User: The target is the PB1 domain of rice auxin response factor 6: ATFVKVYKSGTVGRLLDITRFSSYHELRSEVGRLFGLEGQLEDPLRSGWQLVFVDREDDVLLVGDDPWQEFVNSVSCIKILSPQE

The starting design is a 63-residue minibinder: GDTPKEYKQTMKDLKFYIKQARFHKKAWLSFKRQGEPGAAAENRAIFLFFNAKAREALDLLRQ

The two are predicted to dock like this:
């Protein structure tokens, strides 16, 4: 099973089949669509929206720092962080 | 905390803790690769500290 919970504070989380994607860009685009943030998640440096994840060892990490396959193999859940304010 | 000011501070703390943990995890793995077990262990301990702080901050952001 490869379903991963994705959530944002104040919203109901969604289950996402992480193996459907082949890149961070695809993941960010679909998460944006699911949470009404279309176009906001693809470039976190420009928008200020960040994705973090918790891995199988309970480490908290930024989405996008690791090779895609390593991320897919280790991700447990993803949280969407709003910009400051 | 559930006030906007407390929420904003917790978000700042979380981002800071994540960045610190990431830096020290990279240092830990680099020293391990170089055969420097003392420096590796020091950086692993700092990583674990900041990772625990990040987990706490993430839990506080629940609604």

Where does it sit on the target?

Reply: It lays two helices across the target's strands and neighbouring loops. Binder M11, L14, I18 and A54 cover a hydrophobic patch formed by target V52, V60, L62 and L81, while binder R22 and K25 form salt bridges with target D65 and D59. All structures and mutation effects here are computed predictions, not measurements. Each step is compared with the reference, the best design so far.

User: What does M11->I/R55->V do?

Reply: It is predicted to be harmless but no better, so the start remains the reference. In the binder's first helix, I11 keeps methionine's contact with target L81 but loses S82. In the second, R55 rests against target V60, whereas the shorter valine only grazes V60 and D58.

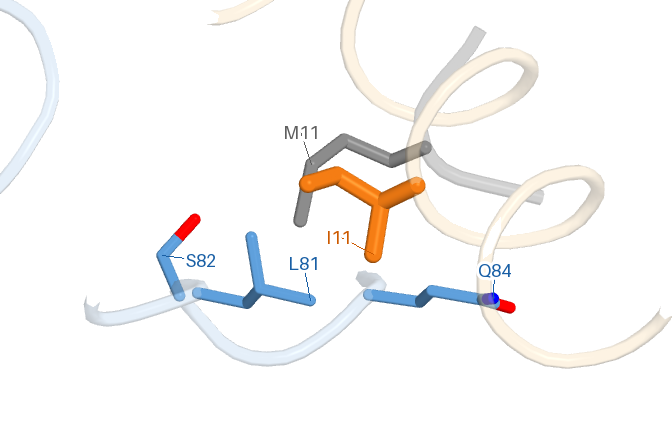
M11->I beside target L81, S82 and Q84, with the old side chain gray, the new one orange and target residues blue. Here and below, any dashes link polar atoms that lie close in one sampled model; some don't hold up in repeat predictions, and the text doesn't count them.

User: And P4->K/M11->L?

Reply: Predicted binding is about the same, and neither mutation is kept. Binder position 4 has no stable partner either way, and L11 holds target L81 without reaching S82. The pose shifts, bringing binder Y7 to target S9 and binder K15 to target L81, while binder K25 and F47 lose contacts with target D59.

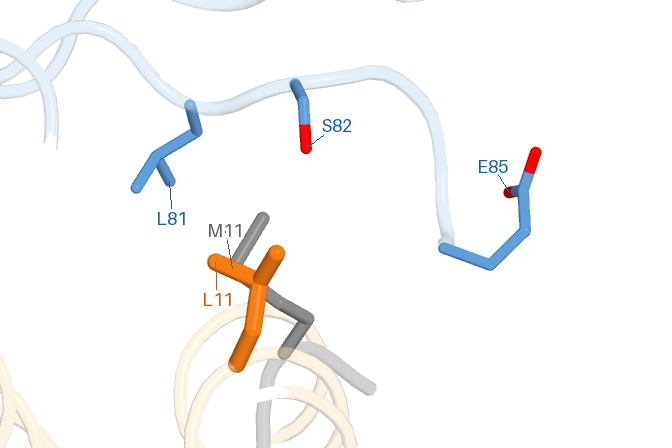
M11->L with target L81, S82 and E85.

User: What about R22->K?

Reply: This is predicted to be neutral, so the reference stands. The first-helix arginine pairs with target D65, and lysine pairs with D66 instead as the binder shifts. Either positive side chain seems to suit this acidic loop.

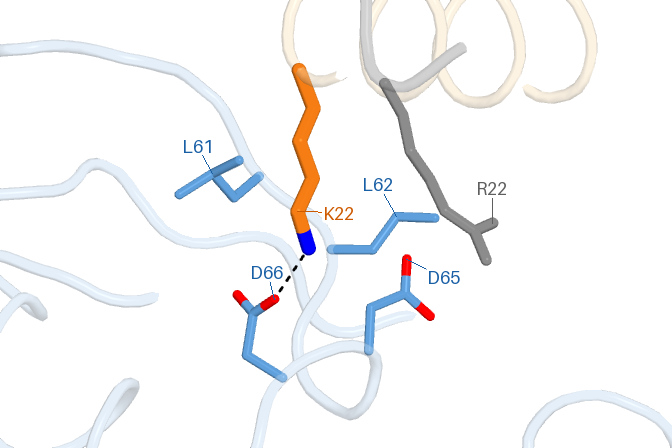
R22->K with target L61, L62, D65 and D66.

User: How does L58->Q fare?

Reply: It is predicted to weaken binding and is dropped. L58, in the binder's second helix, lies against target K79, whose long side chain offers some nonpolar surface. The glutamine variant cannot be placed reliably on the target, so there are no new contacts to explain the loss.

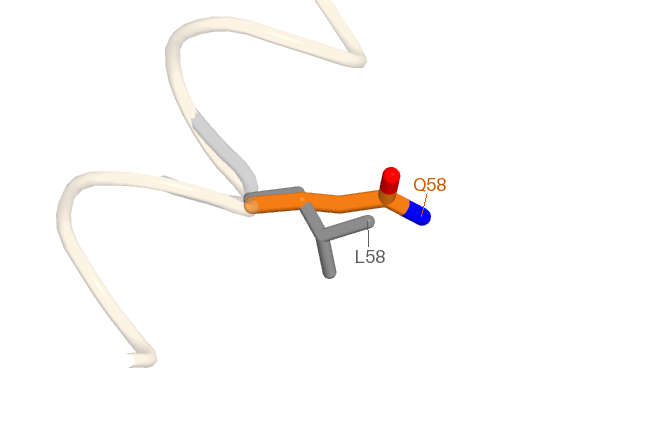
L58->Q, with the old binder laid onto the new pose.

User: What happens with M11->L alone?

Reply: The swap is predicted to be harmless, and the reference is unchanged. Leucine again keeps target L81 and gives up S82, while binder Y7 reaches target S9 and binder K15 meets target L81 and S82. Position 11 appears to accept several similarly sized hydrophobic residues.

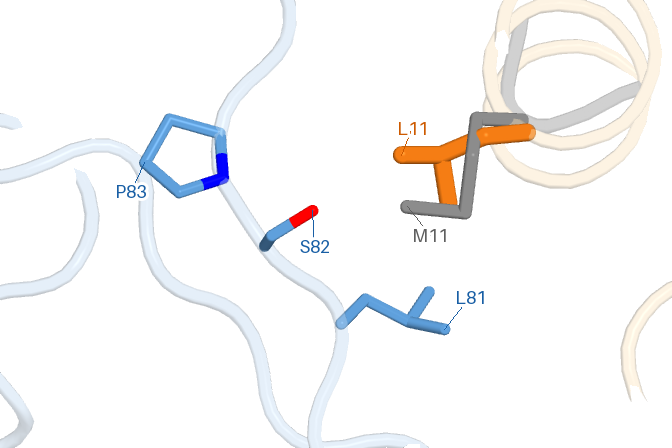
M11->L with target L81, S82 and P83.

User: And M11->L/R22->K/R55->H?

Reply: This is predicted to strengthen binding greatly, and it becomes the reference. Binder L11 touches target L81 and P83, and binder K22 leans on target L61 while pairing with D66. H55 keeps arginine's contact with target V60, adds V54 and hydrogen-bonds to the D58 backbone. Binder D2 and Y7 also engage target E85.

A compact ring with polar nitrogens plausibly suits a spot where valines adjoin an accessible backbone. The other two mutations are each neutral alone, but H55 is not tested alone, so the gain belongs to the combination.

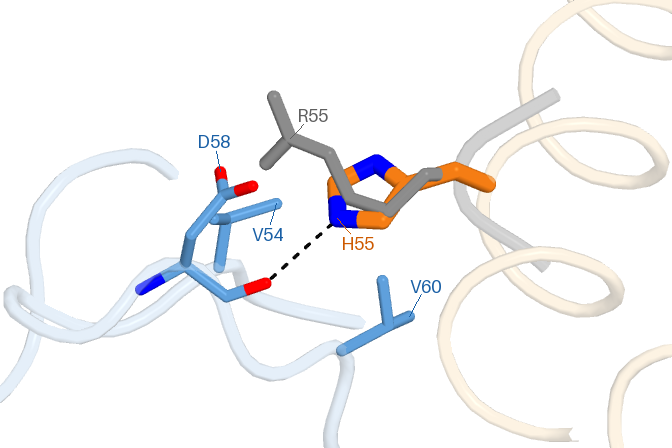
R55->H with target V54, D58 and V60.

User: What does T3->Y do?

Reply: It is predicted to be harmful, so T3 stays. In the binder's opening loop, the threonine's backbone hydrogen-bonds to target E85, whereas tyrosine lies against Q84. Binder D2 and Y7 also lose target E85, and L11 loses target P83, suggesting that the bulky ring unsettles the fit along this target loop.

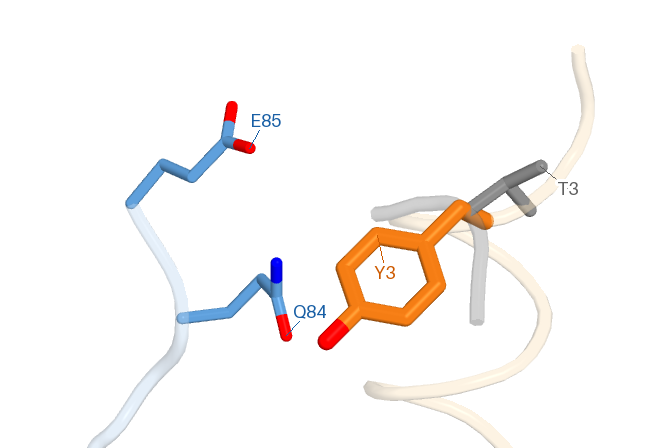
T3->Y with target Q84 and E85.

User: How about F47->H/N51->K?

Reply: The pair is predicted to be slightly helpful and is carried forward. In the second helix, F47 merely rests against target D59, while histidine hydrogen-bonds to it. N51 bonds to the backbone of target D58 and V60; lysine instead bonds to the E57 backbone, runs along D58 and forms a salt bridge with D59. Polar and positive groups probably suit this acidic stretch, though neither mutation is isolated.

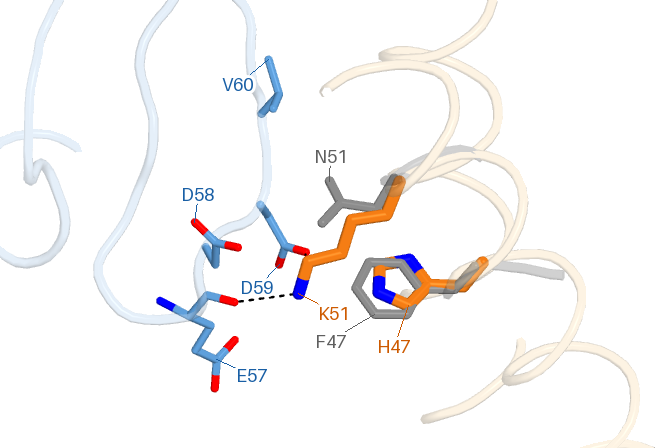
F47->H/N51->K with target E57, D58, D59 and V60.

User: And L58->D/R62->N?

Reply: Little change in binding is predicted, and the reference holds. Binder L58 touches target V60, K79 and L81, whereas aspartate concentrates on K79 and forms a salt bridge. Near the end of the same helix, R62 has a backbone hydrogen bond to target S9, and asparagine bonds to both S9 and K79. The new polar contacts may offset the lost hydrophobic ones.

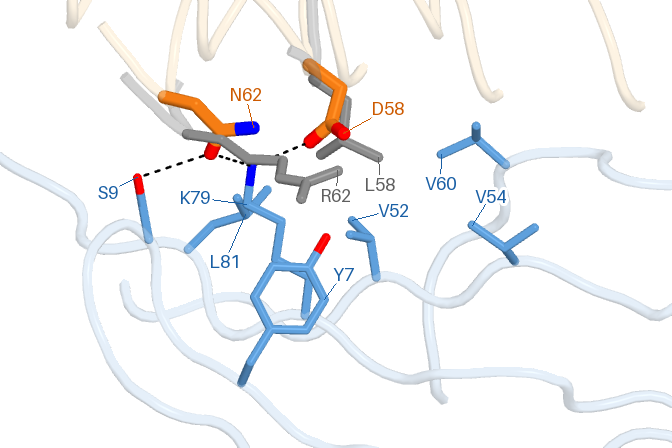
L58->D/R62->N with target S9, V60, K79 and L81.

User: What about K15->I/E36->R/A41->G?

Reply: Together they are predicted to be harmless, but are not adopted. K15 in the first helix only brushes target Q50, while isoleucine settles against Q50 and L62. Binder positions 36 and 41 make no lasting target contact before or after. Losses elsewhere, including binder L58 against target K79, may cancel the added contact.

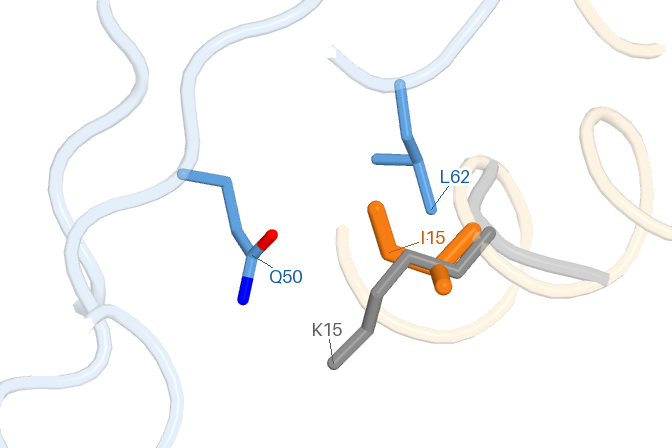
K15->I with target Q50 and L62.

User: What comes of K25->I/R62->L?

Reply: The predicted effect is neutral, leaving the reference in place. Binder K25 forms salt bridges with target E57 and D59, and isoleucine hardly reaches D59. Binder L62 keeps the backbone bond to target S9 and nestles against target Y7, K79 and L81. A loss at one position may balance a gain at the other.

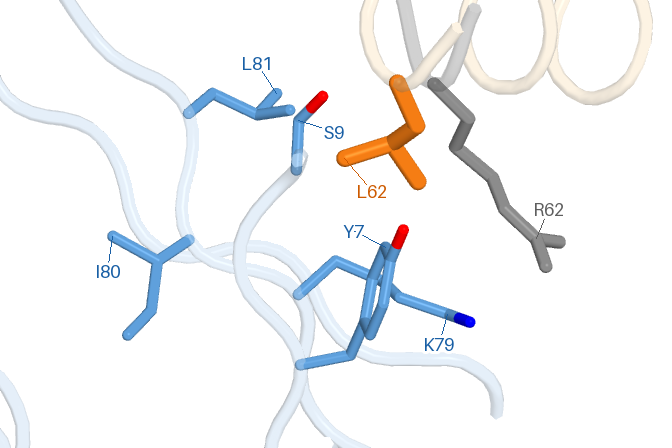
R62->L with target Y7, S9, K79 and L81.

User: And Y7->R/L61->A?

Reply: This step is predicted to weaken binding and is set aside. Binder Y7, in the first helix, hydrogen-bonds to the backbone of target S82 and lies along P83, Q84 and E85; arginine engages only E85. In the second helix, alanine loses leucine's contact with target L81, and its backbone bonds to target K79 instead of S9. Both mutations reduce coverage of the target, so either could be responsible.

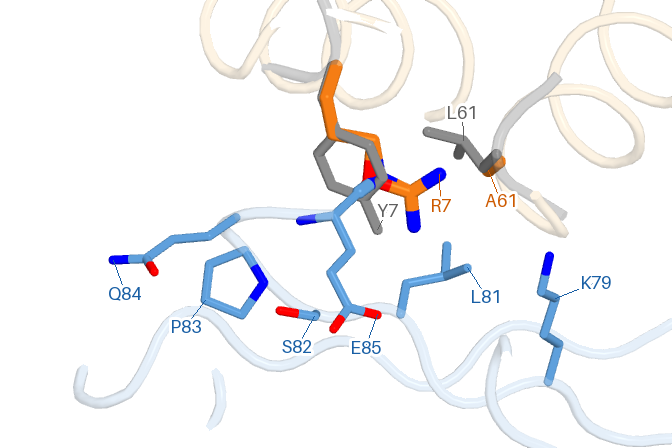
Y7->R/L61->A with target K79 and L81 through E85.

User: How does Y7->N/K25->L do?

Reply: It is predicted to be very harmful and is discarded. The small asparagine finds no stable partner on the loop that tyrosine covers, and L25 cannot form the salt bridges to target E57 and D59. Binder L11 also slips from target L81 and P83 toward Q50 and Q84. Losing those bridges is tolerated in K25->I/R62->L, which casts suspicion on position 7, although the leucine at 62 may compensate there.

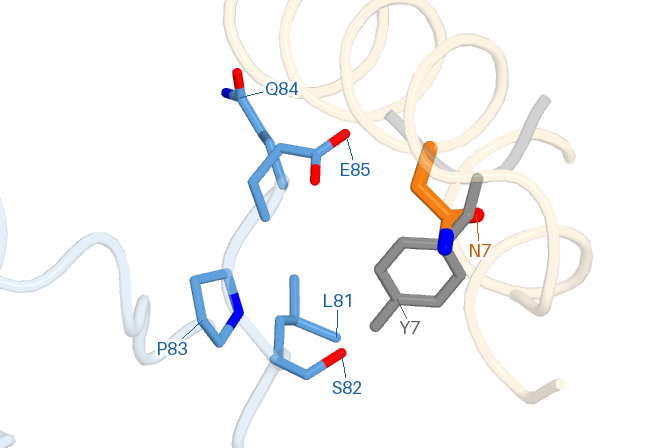
Y7->N with target L81 through E85.

User: What about Y7->R/K15->N/L61->S?

Reply: Weaker binding is predicted, so none is kept. Binder R7 holds only target Q84, in place of tyrosine's broad contact with the loop. Position 15 stays marginal, skimming target L62 instead of Q50. Binder S61 hydrogen-bonds to target K79 but gives up L81. Again, the polar contacts seem not to replace what the tyrosine and leucine provide together.

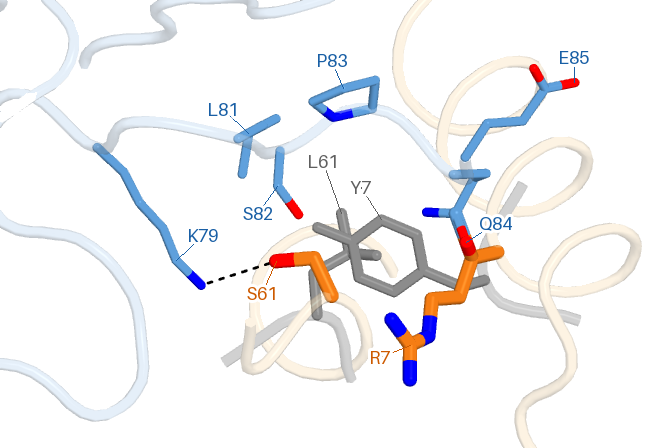
Y7->R/L61->S with target K79 and L81 through E85.

User: And I18->W/K51->S/R62->W?

Reply: These are predicted to weaken binding severely, and the reference stays. In the reference, binder I18 sits against target V60, L61 and L62, K51 pairs with target D59, and R62 bonds through its backbone to target S9. The variant has no dependable placement, so the cause is uncertain. Tryptophan may crowd the interface, and serine cannot keep the salt bridge.

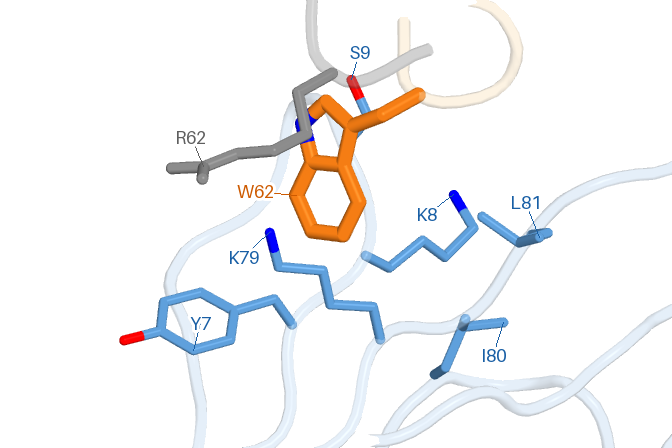
R62->W with target Y7, K8, S9, K79 and L81.

User: What does K51->Y/R62->F do?

Reply: It is predicted to be harmless, without displacing the reference. Binder Y51 stays against target D58 and D59 and hydrogen-bonds to D58, but lacks lysine's salt bridge. F62 spreads over target Y7, K8, S9, K79 and L81, where arginine offers only a backbone bond. The added surface may make up for the lost charge pair.

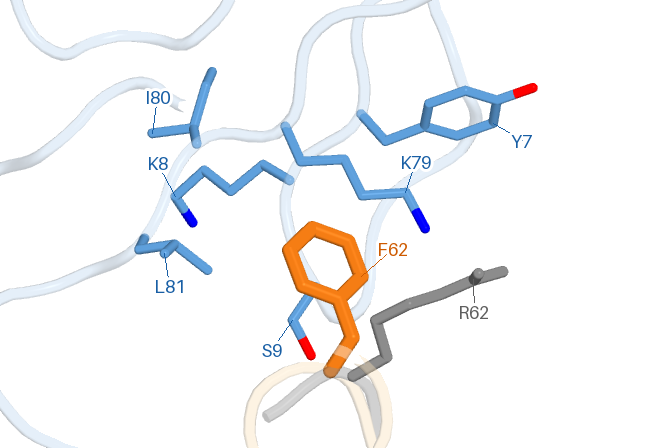
R62->F with target Y7, K8, S9, K79 and L81.

User: And R62->M?

Reply: This mutation is predicted to strengthen binding and joins the reference. Methionine retains the backbone bond to target S9 and fits against target Y7, K8, K79 and L81. Binder L58 gains target V52 and Q63 bonds to target S9, although L11 loses target P83. A flexible nonpolar chain probably suits this surface of ring, leucine and lysine stems. Leucine and phenylalanine make similar contacts, but their accompanying mutations prevent a direct comparison.

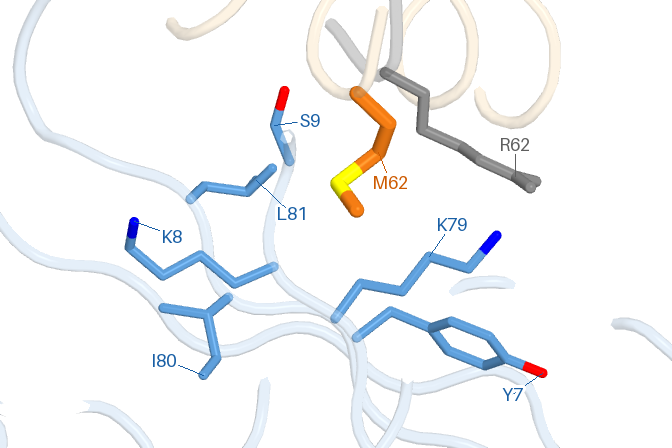
R62->M with target Y7, K8, S9, K79 and L81.

User: Which design is best overall?

Reply: The one carrying M11->L/R22->K/F47->H/N51->K/R55->H/R62->M, which has a confidently modelled interface and is predicted to bind far better than the start: GDTPKEYKQTLKDLKFYIKQAKFHKKAWLSFKRQGEPGAAAENRAIHLFFKAKAHEALDLLMQ

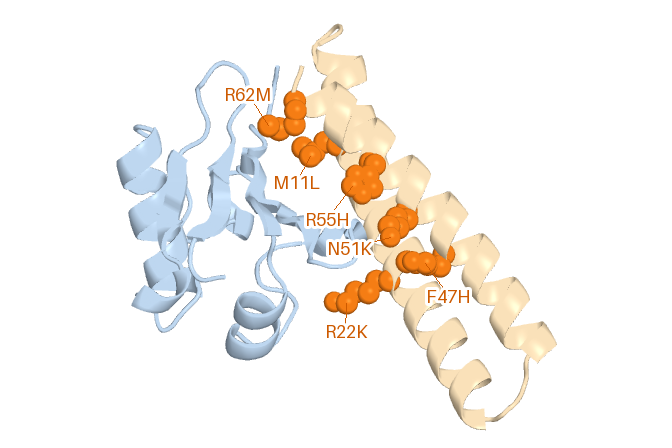
The final complex, with the target pale blue, the binder pale orange and side chains that differ from the start as orange spheres.

User: What does this target want from a binder?

Reply: The predictions favor a hydrophobic centre, with binder L11, I18, A54, L58 and L61 covering the strands around target V60 and L81. Methionine at binder position 62 extends that cover and is the one gain traced to a single mutation.

Around the centre, they favor positive or hydrogen-bonding side chains facing the acidic residues: binder K22 at target D66, and binder K25, H47 and K51 around target E57 to D59. Binder Y7 and H55 each supply a ring that lies on the target and hydrogen-bonds to its backbone.

They disfavor tyrosine at binder position 3 and glutamine at 58, although aspartate there is tolerated alongside N62. Replacing binder Y7, shrinking binder L61 and introducing tryptophans at 18 and 62 also look best avoided, though that evidence comes only from combined mutations.